Side-chain choices for a nanobody against RusA

The site considered here on RusA, a crossover junction endodeoxyribonuclease, posed a mixed chemical problem. A helix displayed glutamines and charged groups among its hydrophobic side chains, while a nearby strand offered backbone hydrogen bonds. A binder had to cover the nonpolar patches while compensating the polar groups for the water they lost.

The target sequence was: MRIEFVLPYPPTVNTYWRRRGSTYFVSKAGERYRRDVALIVRQQRLKLNLSGRLAIKIIAEPPDKRRCDLDNILKAPLDALTHAGLLIDDEQFDEINIVRGQRVPGGAAGREDLQN

The starting nanobody (VHH) sequence was: EVQLVESGGGVVQPGGSLRLSCAASGFTLSDYIMYWYRQAAGIERELIASISIDGDTGYVDSVKGRFTISRDNSENTMYLQMNSLRAEDTGLYYCASSRVNYDDPVLPRIYYWGQGTLVTVSS

Here is the predicted structure of the unmutated complex.
């Protein structure tokens, strides 16, 4: 089964998580992204709790000419999709592919291509 | 050609109301999940409301109880009724659409954006 859908452009790892001493917690910006993704997942009927092994392809479509280090924007959408209930645990991914796409107004982490 | 066109923005006093419209052409609006986003100056676009294909609505906490998303399939138009407006609601308001594809070839674009309509709440 292959599923394609769109998420908002993700925050970077350093924007999504904050450190307090030796522990990490989700920032206010990260909580907002989690809530946005949860709403999108619900409205798209994607609360599937997929089990088994997964592969994902992410096309990052930035909203402007900002610097885009792809590894810095990878973790937020995986965490948010897990939290939203698309999948059970992001350990399920056997393959993760992220590529830079075209700039689009508003930005997107578009065209997530989930496979079982 | 696919288009989303927002209208209904303007200047309003705090506590006032506005109704935004999002007219779709080139596709049937009710086949897509529809969204409202807003963008204040210097801030990224934020999702504020959505309506699913079967009419289920969702809102972020900052607008829940004050804003109502709806659509009129006969007019191929989505609306955002905004009540009890606050200075923090000032920004460009965008409509957007998307859909989920299952087992289909990747299409060039599965989502669309409008151009935006400006809402100013002066305090």
């Amino acid at each position: 089964m292959r599923i394609e859908f769109v998420l908002p452009y993700p925050p970077t790892v350093n924007t999504y998580w904050r450190r307090r001493g030796s522990t990490y917690f989700v920032s206010k910006a990260g909580e907002r992204y989690r809530r946005d993704v949860a709403l999108i997942v619900r409205q798209q009927r994607l609360k599937l709790n997929l089990s088994g092994r997964l592969a994902i392809k992410i096309i990052a479509e930035p909203p402007d000419k900002r610097r885009c280090d792809l590894d810095n924007i990878l973790k937020a959408p995986l965490d948010a999709l897990t939290h939203a209930g698309l999948l059970i645990d992001d350990e399920q991914f056997d393959e993760i592919n992220i590529v830079r796409g075209q700039r689009v107004p508003g930005g997107a982490a578009g065209r997530e291509d989930l496979q079982n | 050609e696919v288009q989303l066109v927002e209208s209904g923005g303007g200047v309003v006093q705090p506590g006032g109301s506005l109704r935004l419209s999002c007219a779709a052409s080139g596709f049937t609006l009710s086949d897509y999940i529809m969204y409202w986003y807003r963008q204040a100056a210097g801030i990224e676009r934020e999702l504020i409301a959505s309506i699913s294909i079967d009419g289920d609505t969702g809102y972020v906490d900052s607008v829940k109880g004050r804003f109502t998303i709806s659509r009129d399939n006969s007019e191929n138009t989505m609306y955002l009724q905004m009540n009890s407006l606050r200075a923090e609601d000032t920004g460009l308001y965008y409509c957007a659409s998307s859909r989920v594809n299952y087992d289909d070839p990747v299409l060039p674009r599965i989502y669309y954006w409008g151009q935006g309509t400006l809402v100013t709440v002066s305090s």

All structures and outcomes were computed rather than measured, with each effect resting on a prediction model's assessment of the interface. Numbering ran sequentially along each chain, without an antibody scheme.

In the starting model, CDR1, CDR2 and nearby framework residues met the target helix, and CDR3 ran along the strand. Each candidate was made from and compared with the working design, the best sequence up to that point. Replacements were always in the binder.

The first candidate was S52L/N101W. S52 in CDR2 lay against target Q43 and hydrogen-bonded to it through its own backbone. N101 in CDR3 bonded to target E4, partly backbone to backbone. The pair was predicted to be severely damaging, and no reliable complex emerged. Bulky side chains may have crowded these polar contacts, but neither replacement could be blamed alone.

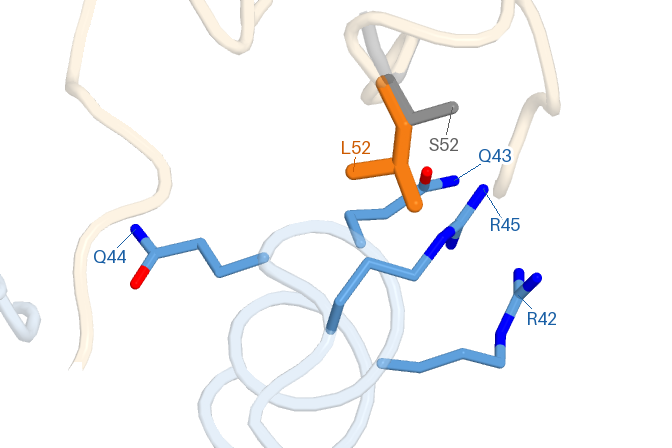
S52L is overlaid on the earlier pose near target R42 to R45, with the old side chain gray, the new one orange and target residues blue. These views use one predicted model apiece and draw its polar contacts as dashes; only those that persist from model to model count as bonds in the text.

I33T altered a CDR1 isoleucine that rested against target Q43 and Q44. The calculation strongly disfavored it and could not place the binder with confidence. Threonine is smaller and more polar, so lost packing may have mattered in this particular sequence background.

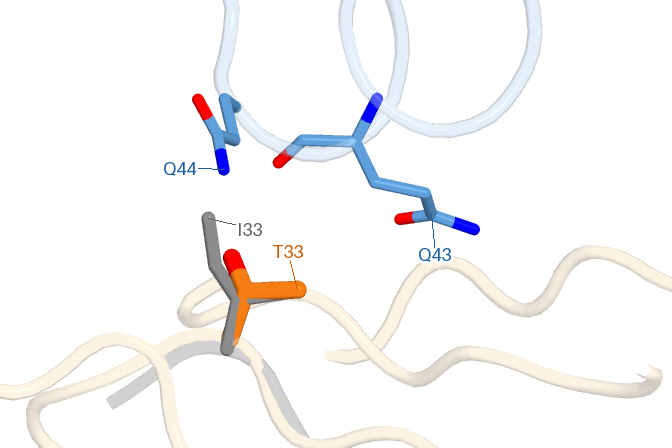
I33T is overlaid on the earlier pose beside target Q43 and Q44.

I33Q put a flexible amide in place of the same isoleucine, opposite the same target glutamines. It was a far poorer predicted binder, with an uncertain position on the target. Simply offering hydrogen-bonding groups to the glutamines was apparently insufficient.

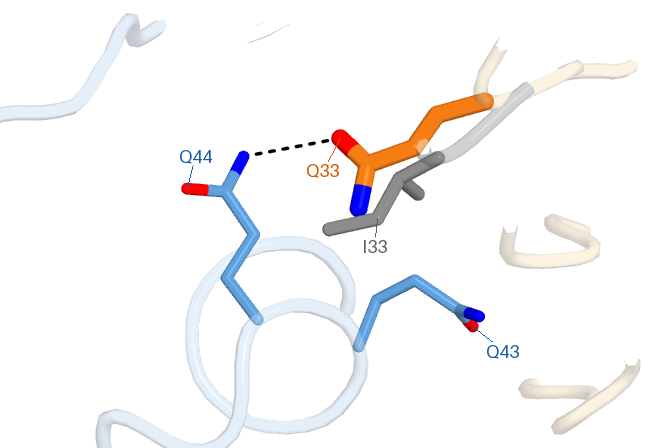
I33Q is shown with target Q43 and Q44.

Y102Q removed a CDR3 aromatic ring that lay on target I3. This was predicted to be very damaging, and no dependable binding mode remained. Glutamine was probably a poor substitute for the ring's broad face against a hydrophobic side chain.

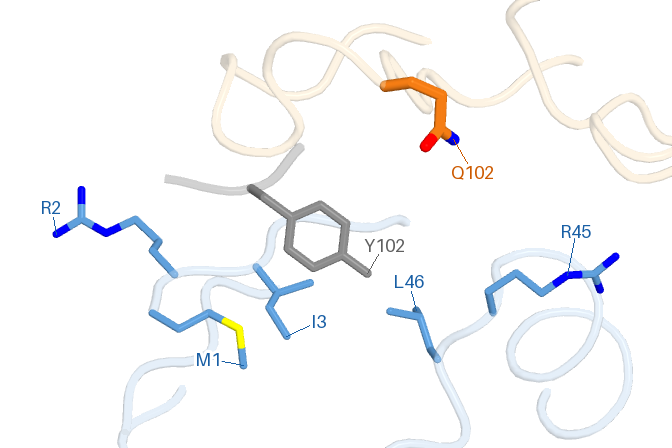
Y102Q is overlaid on the earlier pose near target R2, I3 and L46.

I33L/I110Y changed both the isoleucine against target Q43 and Q44 and a CDR3 isoleucine lying along target E4, F5 and V6. The candidate was heavily disfavored, and its contacts could not be trusted. Both positions kept nonpolar surface, which suggested a problem of shape at one or both.

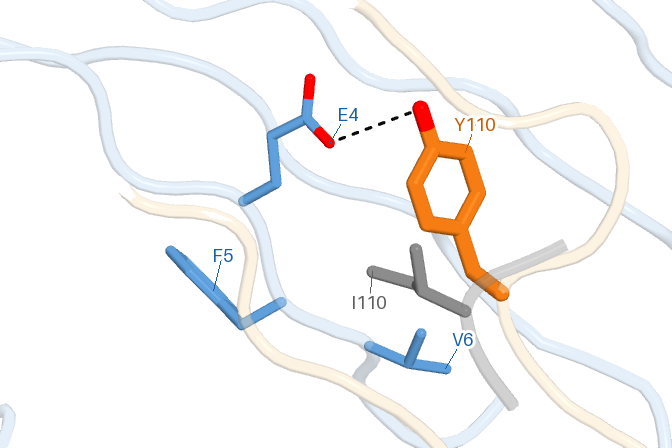
I110Y is shown with target E4, F5 and V6.

D56L replaced a CDR2 aspartate that formed salt bridges with target R42 and R45 and used its backbone to bond to target Q43. It was a much poorer predicted binder and had no settled placement. Leucine plausibly suited these charged surroundings less well than a carboxylate did.

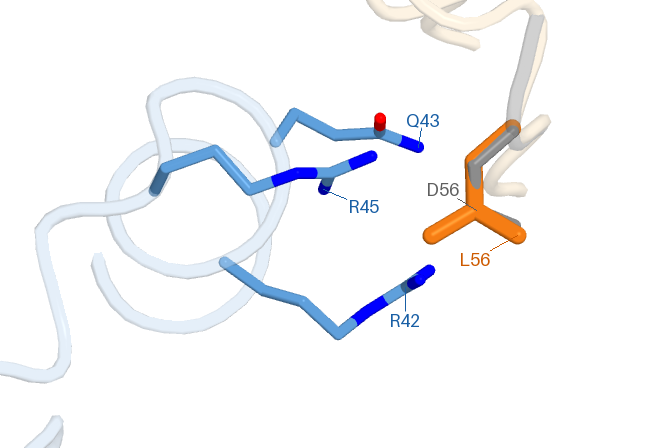
D56L is overlaid on the earlier pose with target R42, Q43 and R45.

D103V changed a CDR3 aspartate whose main chain and side chain both hydrogen-bonded to the backbone of target R2. The calculation disfavored it by a wide margin and gave no credible complex. Valine branches close to the backbone and may have interfered with the loop's approach to the strand.

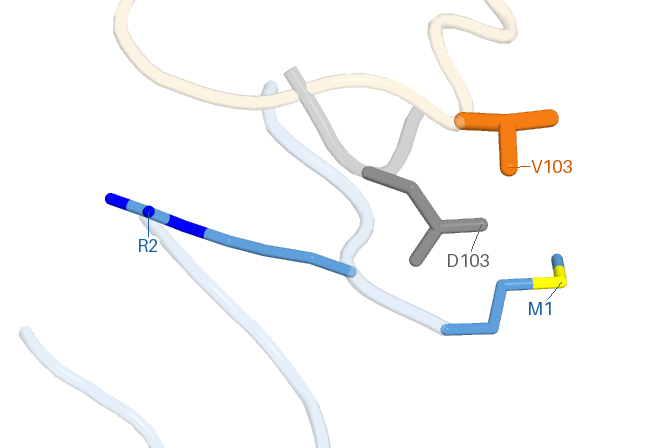
D103V is shown beside target M1 and R2.

L107N replaced a CDR3 leucine that only grazed target E4. It was predicted to be highly damaging, leaving the binding geometry unresolved. So faint a contact did not explain the result, although the leucine may have supported the loop's own shape.

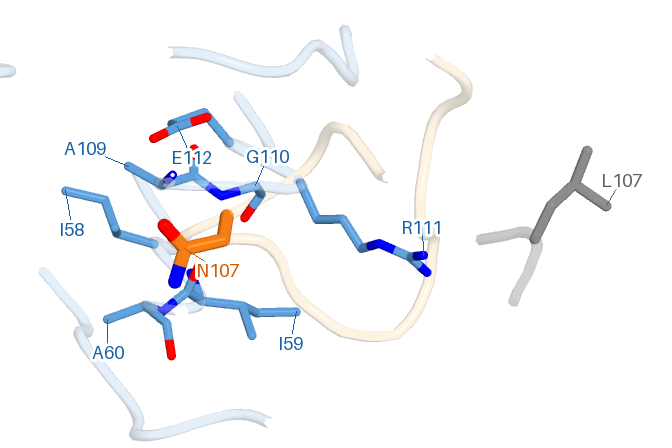
L107N is overlaid on the earlier pose near target I58 to A60 and A109 to E112.

V100N introduced an amide where a CDR3 valine nestled against target Q44 and L46. This was a far poorer predicted binder, with no reliable contacts to inspect. A polar group was probably ill suited to packing against the target leucine.

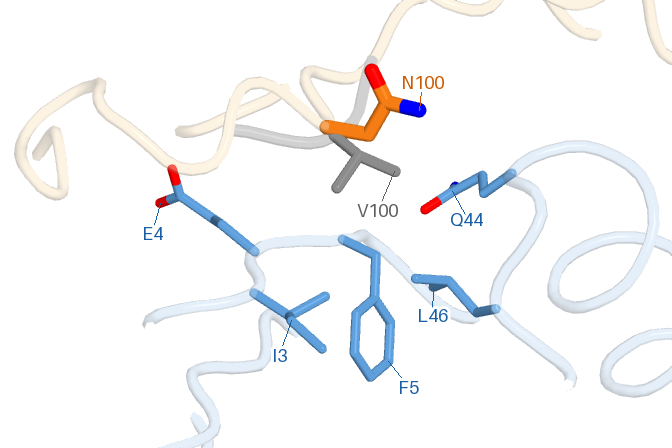
V100N is shown among target I3, F5, Q44 and L46.

D103G removed the side chain of the aspartate that bonded to the backbone of target R2. It was predicted to be advantageous and succeeded the starting sequence as the working design. G103 only brushed target R2, and binder S52 lost its backbone bond to target Q43, so the contacts did not explain the gain. Given the valine result, the loop may have benefited from glycine's small size or backbone freedom.

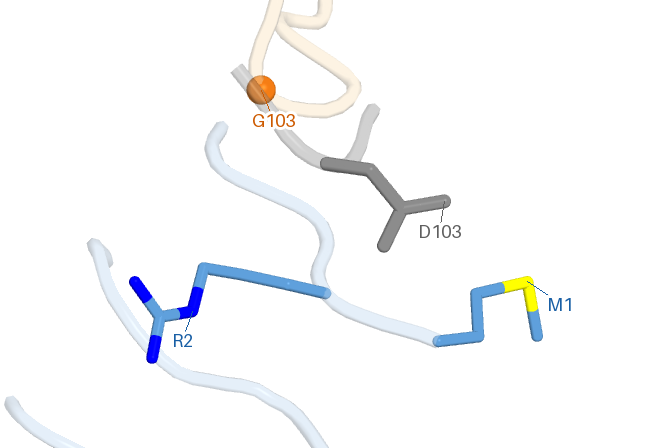
D103G is shown beside target M1 and R2.

S50Q/Y102R changed a CDR2 serine that touched and hydrogen-bonded to target Q43, along with the tyrosine on target I3. The calculation strongly disfavored the pair and found no convincing arrangement. Crowding at position 50, loss of the ring, or both could have been responsible.

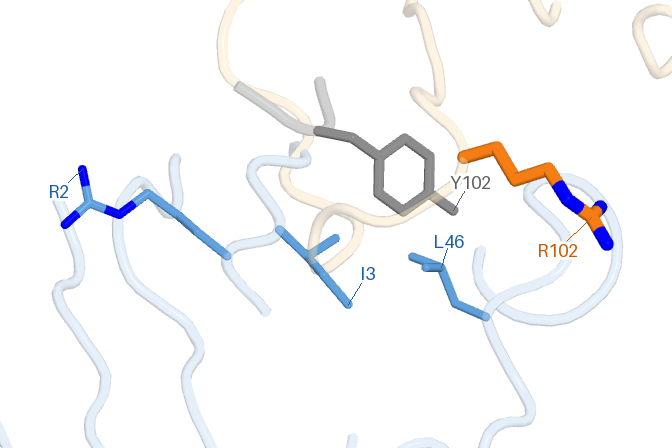
Y102R is overlaid on the earlier pose with target R2, I3 and L46.

S52N replaced a serine that by then made only glancing contact with target Q43 and R45. It was a better predicted binder and was carried forward with D103G. N52 lay against target Q43 and hydrogen-bonded to its backbone, suggesting that the longer polar side chain bridged a gap. Binder G103 gained a backbone pairing with target R2. The improvement came even though binder D56 lost its salt bridge to target R42, binder T57 lost its bond to that arginine, and binder N101 lost packing on target E4.

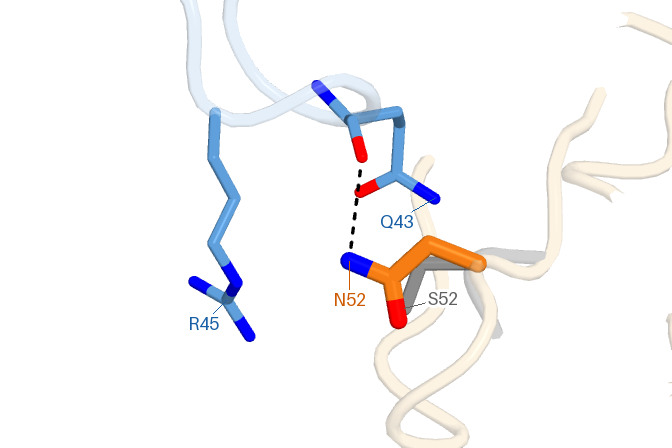
S52N is shown with target Q43 and R45.

V100M lengthened the hydrophobic side chain facing target Q44 and L46. It was predicted to be severely damaging, and the binder could not be placed reliably. Together with V100N, this suggested that the position needed compactness as well as nonpolar character.

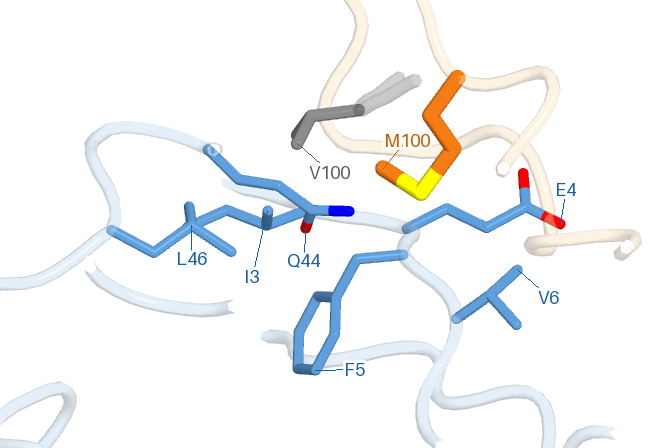
V100M is overlaid on the earlier pose near target I3 to V6, Q44 and L46.

L29F/I33T combined two CDR1 replacements. L29 had no persistent target contact, while I33 still rested on target Q43 and Q44. The calculation favored the pair, and both entered the working design. T33 hydrogen-bonded to target Q44, and F29 still made no lasting contact. Binder S50 gained packing on target L39, and the backbone of binder S98 gained a bond to target Q44.

I33T alone had been strongly disfavored in the starting sequence, so its effect appeared to depend on context. F29 may have adjusted CDR1, or D103G and S52N may have made threonine acceptable. No candidate separated these possibilities.

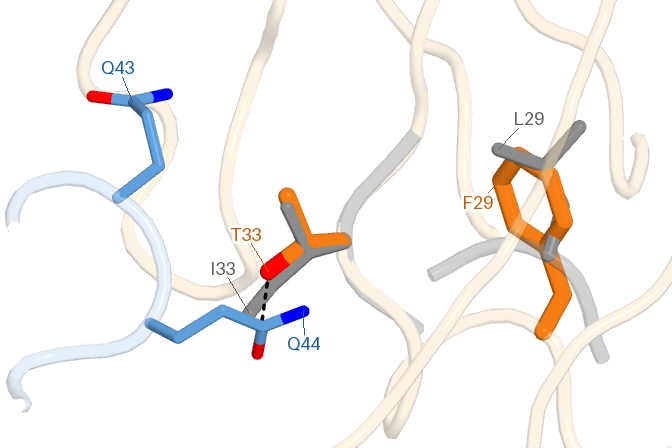
I33T and L29F are shown with target Q43 and Q44.

S50N/Y102W enlarged both the serine, which now touched target L39 as well as bonding to target Q43, and the tyrosine on target I3. It was a much poorer predicted binder, without a trustworthy complex. Keeping an aromatic ring was not enough in this pairing, perhaps because one or both sites had little spare room.

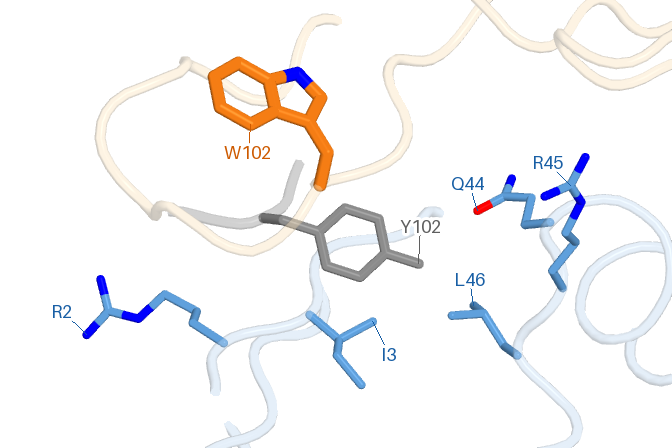
Y102W is shown near target R2, I3 and Q44 to L46.

R99Y/I110R changed a CDR3 arginine that lightly touched target E4, F5 and Q44, and the isoleucine along target E4 to V6. The pair was heavily disfavored, although a complex was still modelled. Y99 made only marginal contact. R110 kept packing on target E4 and V6, lost target F5 and came close to the positive charge of target R111. Hydrogen bonds from binder T33 to target Q44 and from binder Y111 to target E61 disappeared. Charge repulsion was a plausible cause, but I110R was not tested alone.

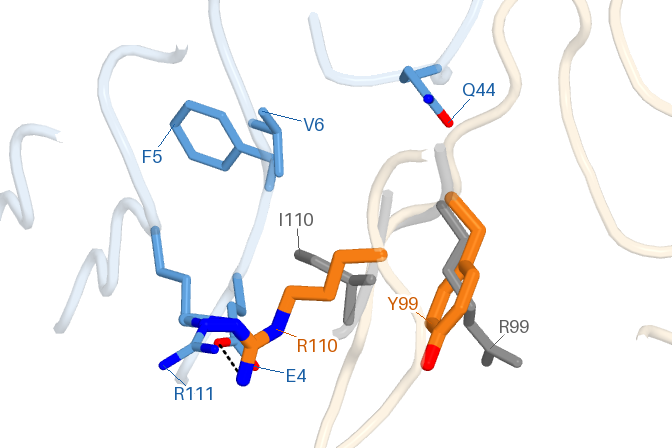
I110R and R99Y are shown with target E4 to V6, Q44 and R111.

R109N replaced a CDR3 arginine that formed a salt bridge with target E61. It was predicted to be tolerated, with essentially no change, and the working design kept arginine. N109 lost the bridge and merely skimmed target R111. The ion pair may have added little, as often happens when water competes for the charges.

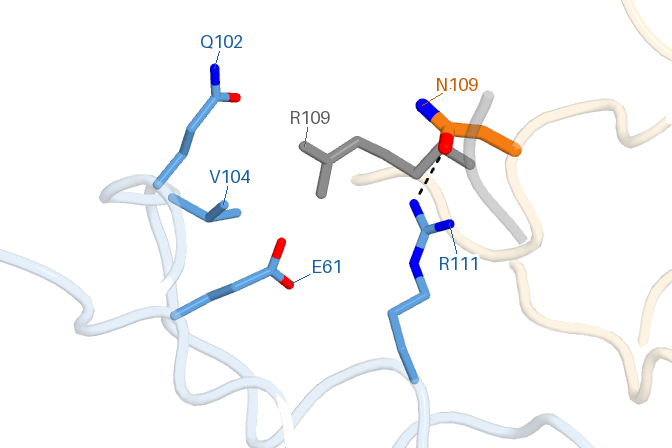
R109N is shown with target E61, Q102, V104 and R111.

The best design overall carried L29F/I33T/S52N/D103G. It was a far better predicted binder than the start, and its interface was modelled with confidence.

Its sequence was: EVQLVESGGGVVQPGGSLRLSCAASGFTFSDYTMYWYRQAAGIERELIASINIDGDTGYVDSVKGRFTISRDNSENTMYLQMNSLRAEDTGLYYCASSRVNYGDPVLPRIYYWGQGTLVTVSS

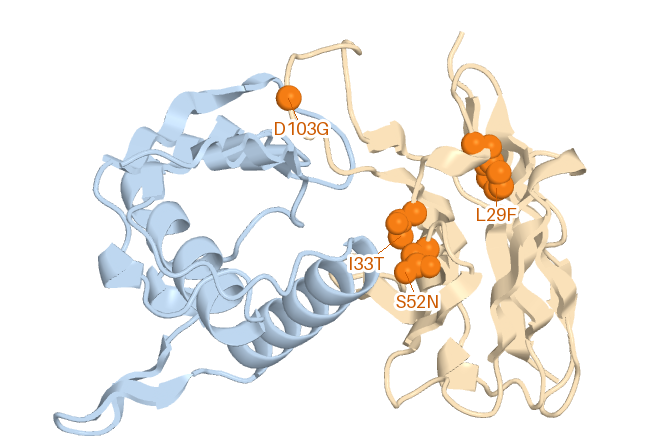
The whole final complex is shown with the target pale blue, the binder pale orange and side chains differing from the start as orange spheres.

At the target helix, the predictions favored compact hydrogen-bonding side chains: binder S50 and N52 at target Q43, and binder S98 and T33 at target Q44. Threonine was favored only in the company of F29, N52 and G103. Binder Y35 and L47 covered target I40, and binder D54 paired with target R45, although these positions were never varied. Aspartate was much preferred to leucine at binder position 56.

Along the target strand and its neighboring surface, the favored binder kept a compact hydrophobic V100 against target L46, an aromatic Y102 on target I3 and an aliphatic I110 along target E4 to V6, with N101 pairing with the strand backbone. Glycine at binder position 103 and leucine at 107 were preferred despite little direct contact, while the salt bridge from 109 appeared dispensable.

The predictions argued against asparagine or methionine at binder position 100, glutamine at 33 or 102, valine at 103 and asparagine at 107. More tentatively, since the evidence came from paired replacements, they also argued against enlarging positions 50 and 101, placing a hydrophobic side chain at 52, and bringing positive charge near target R111.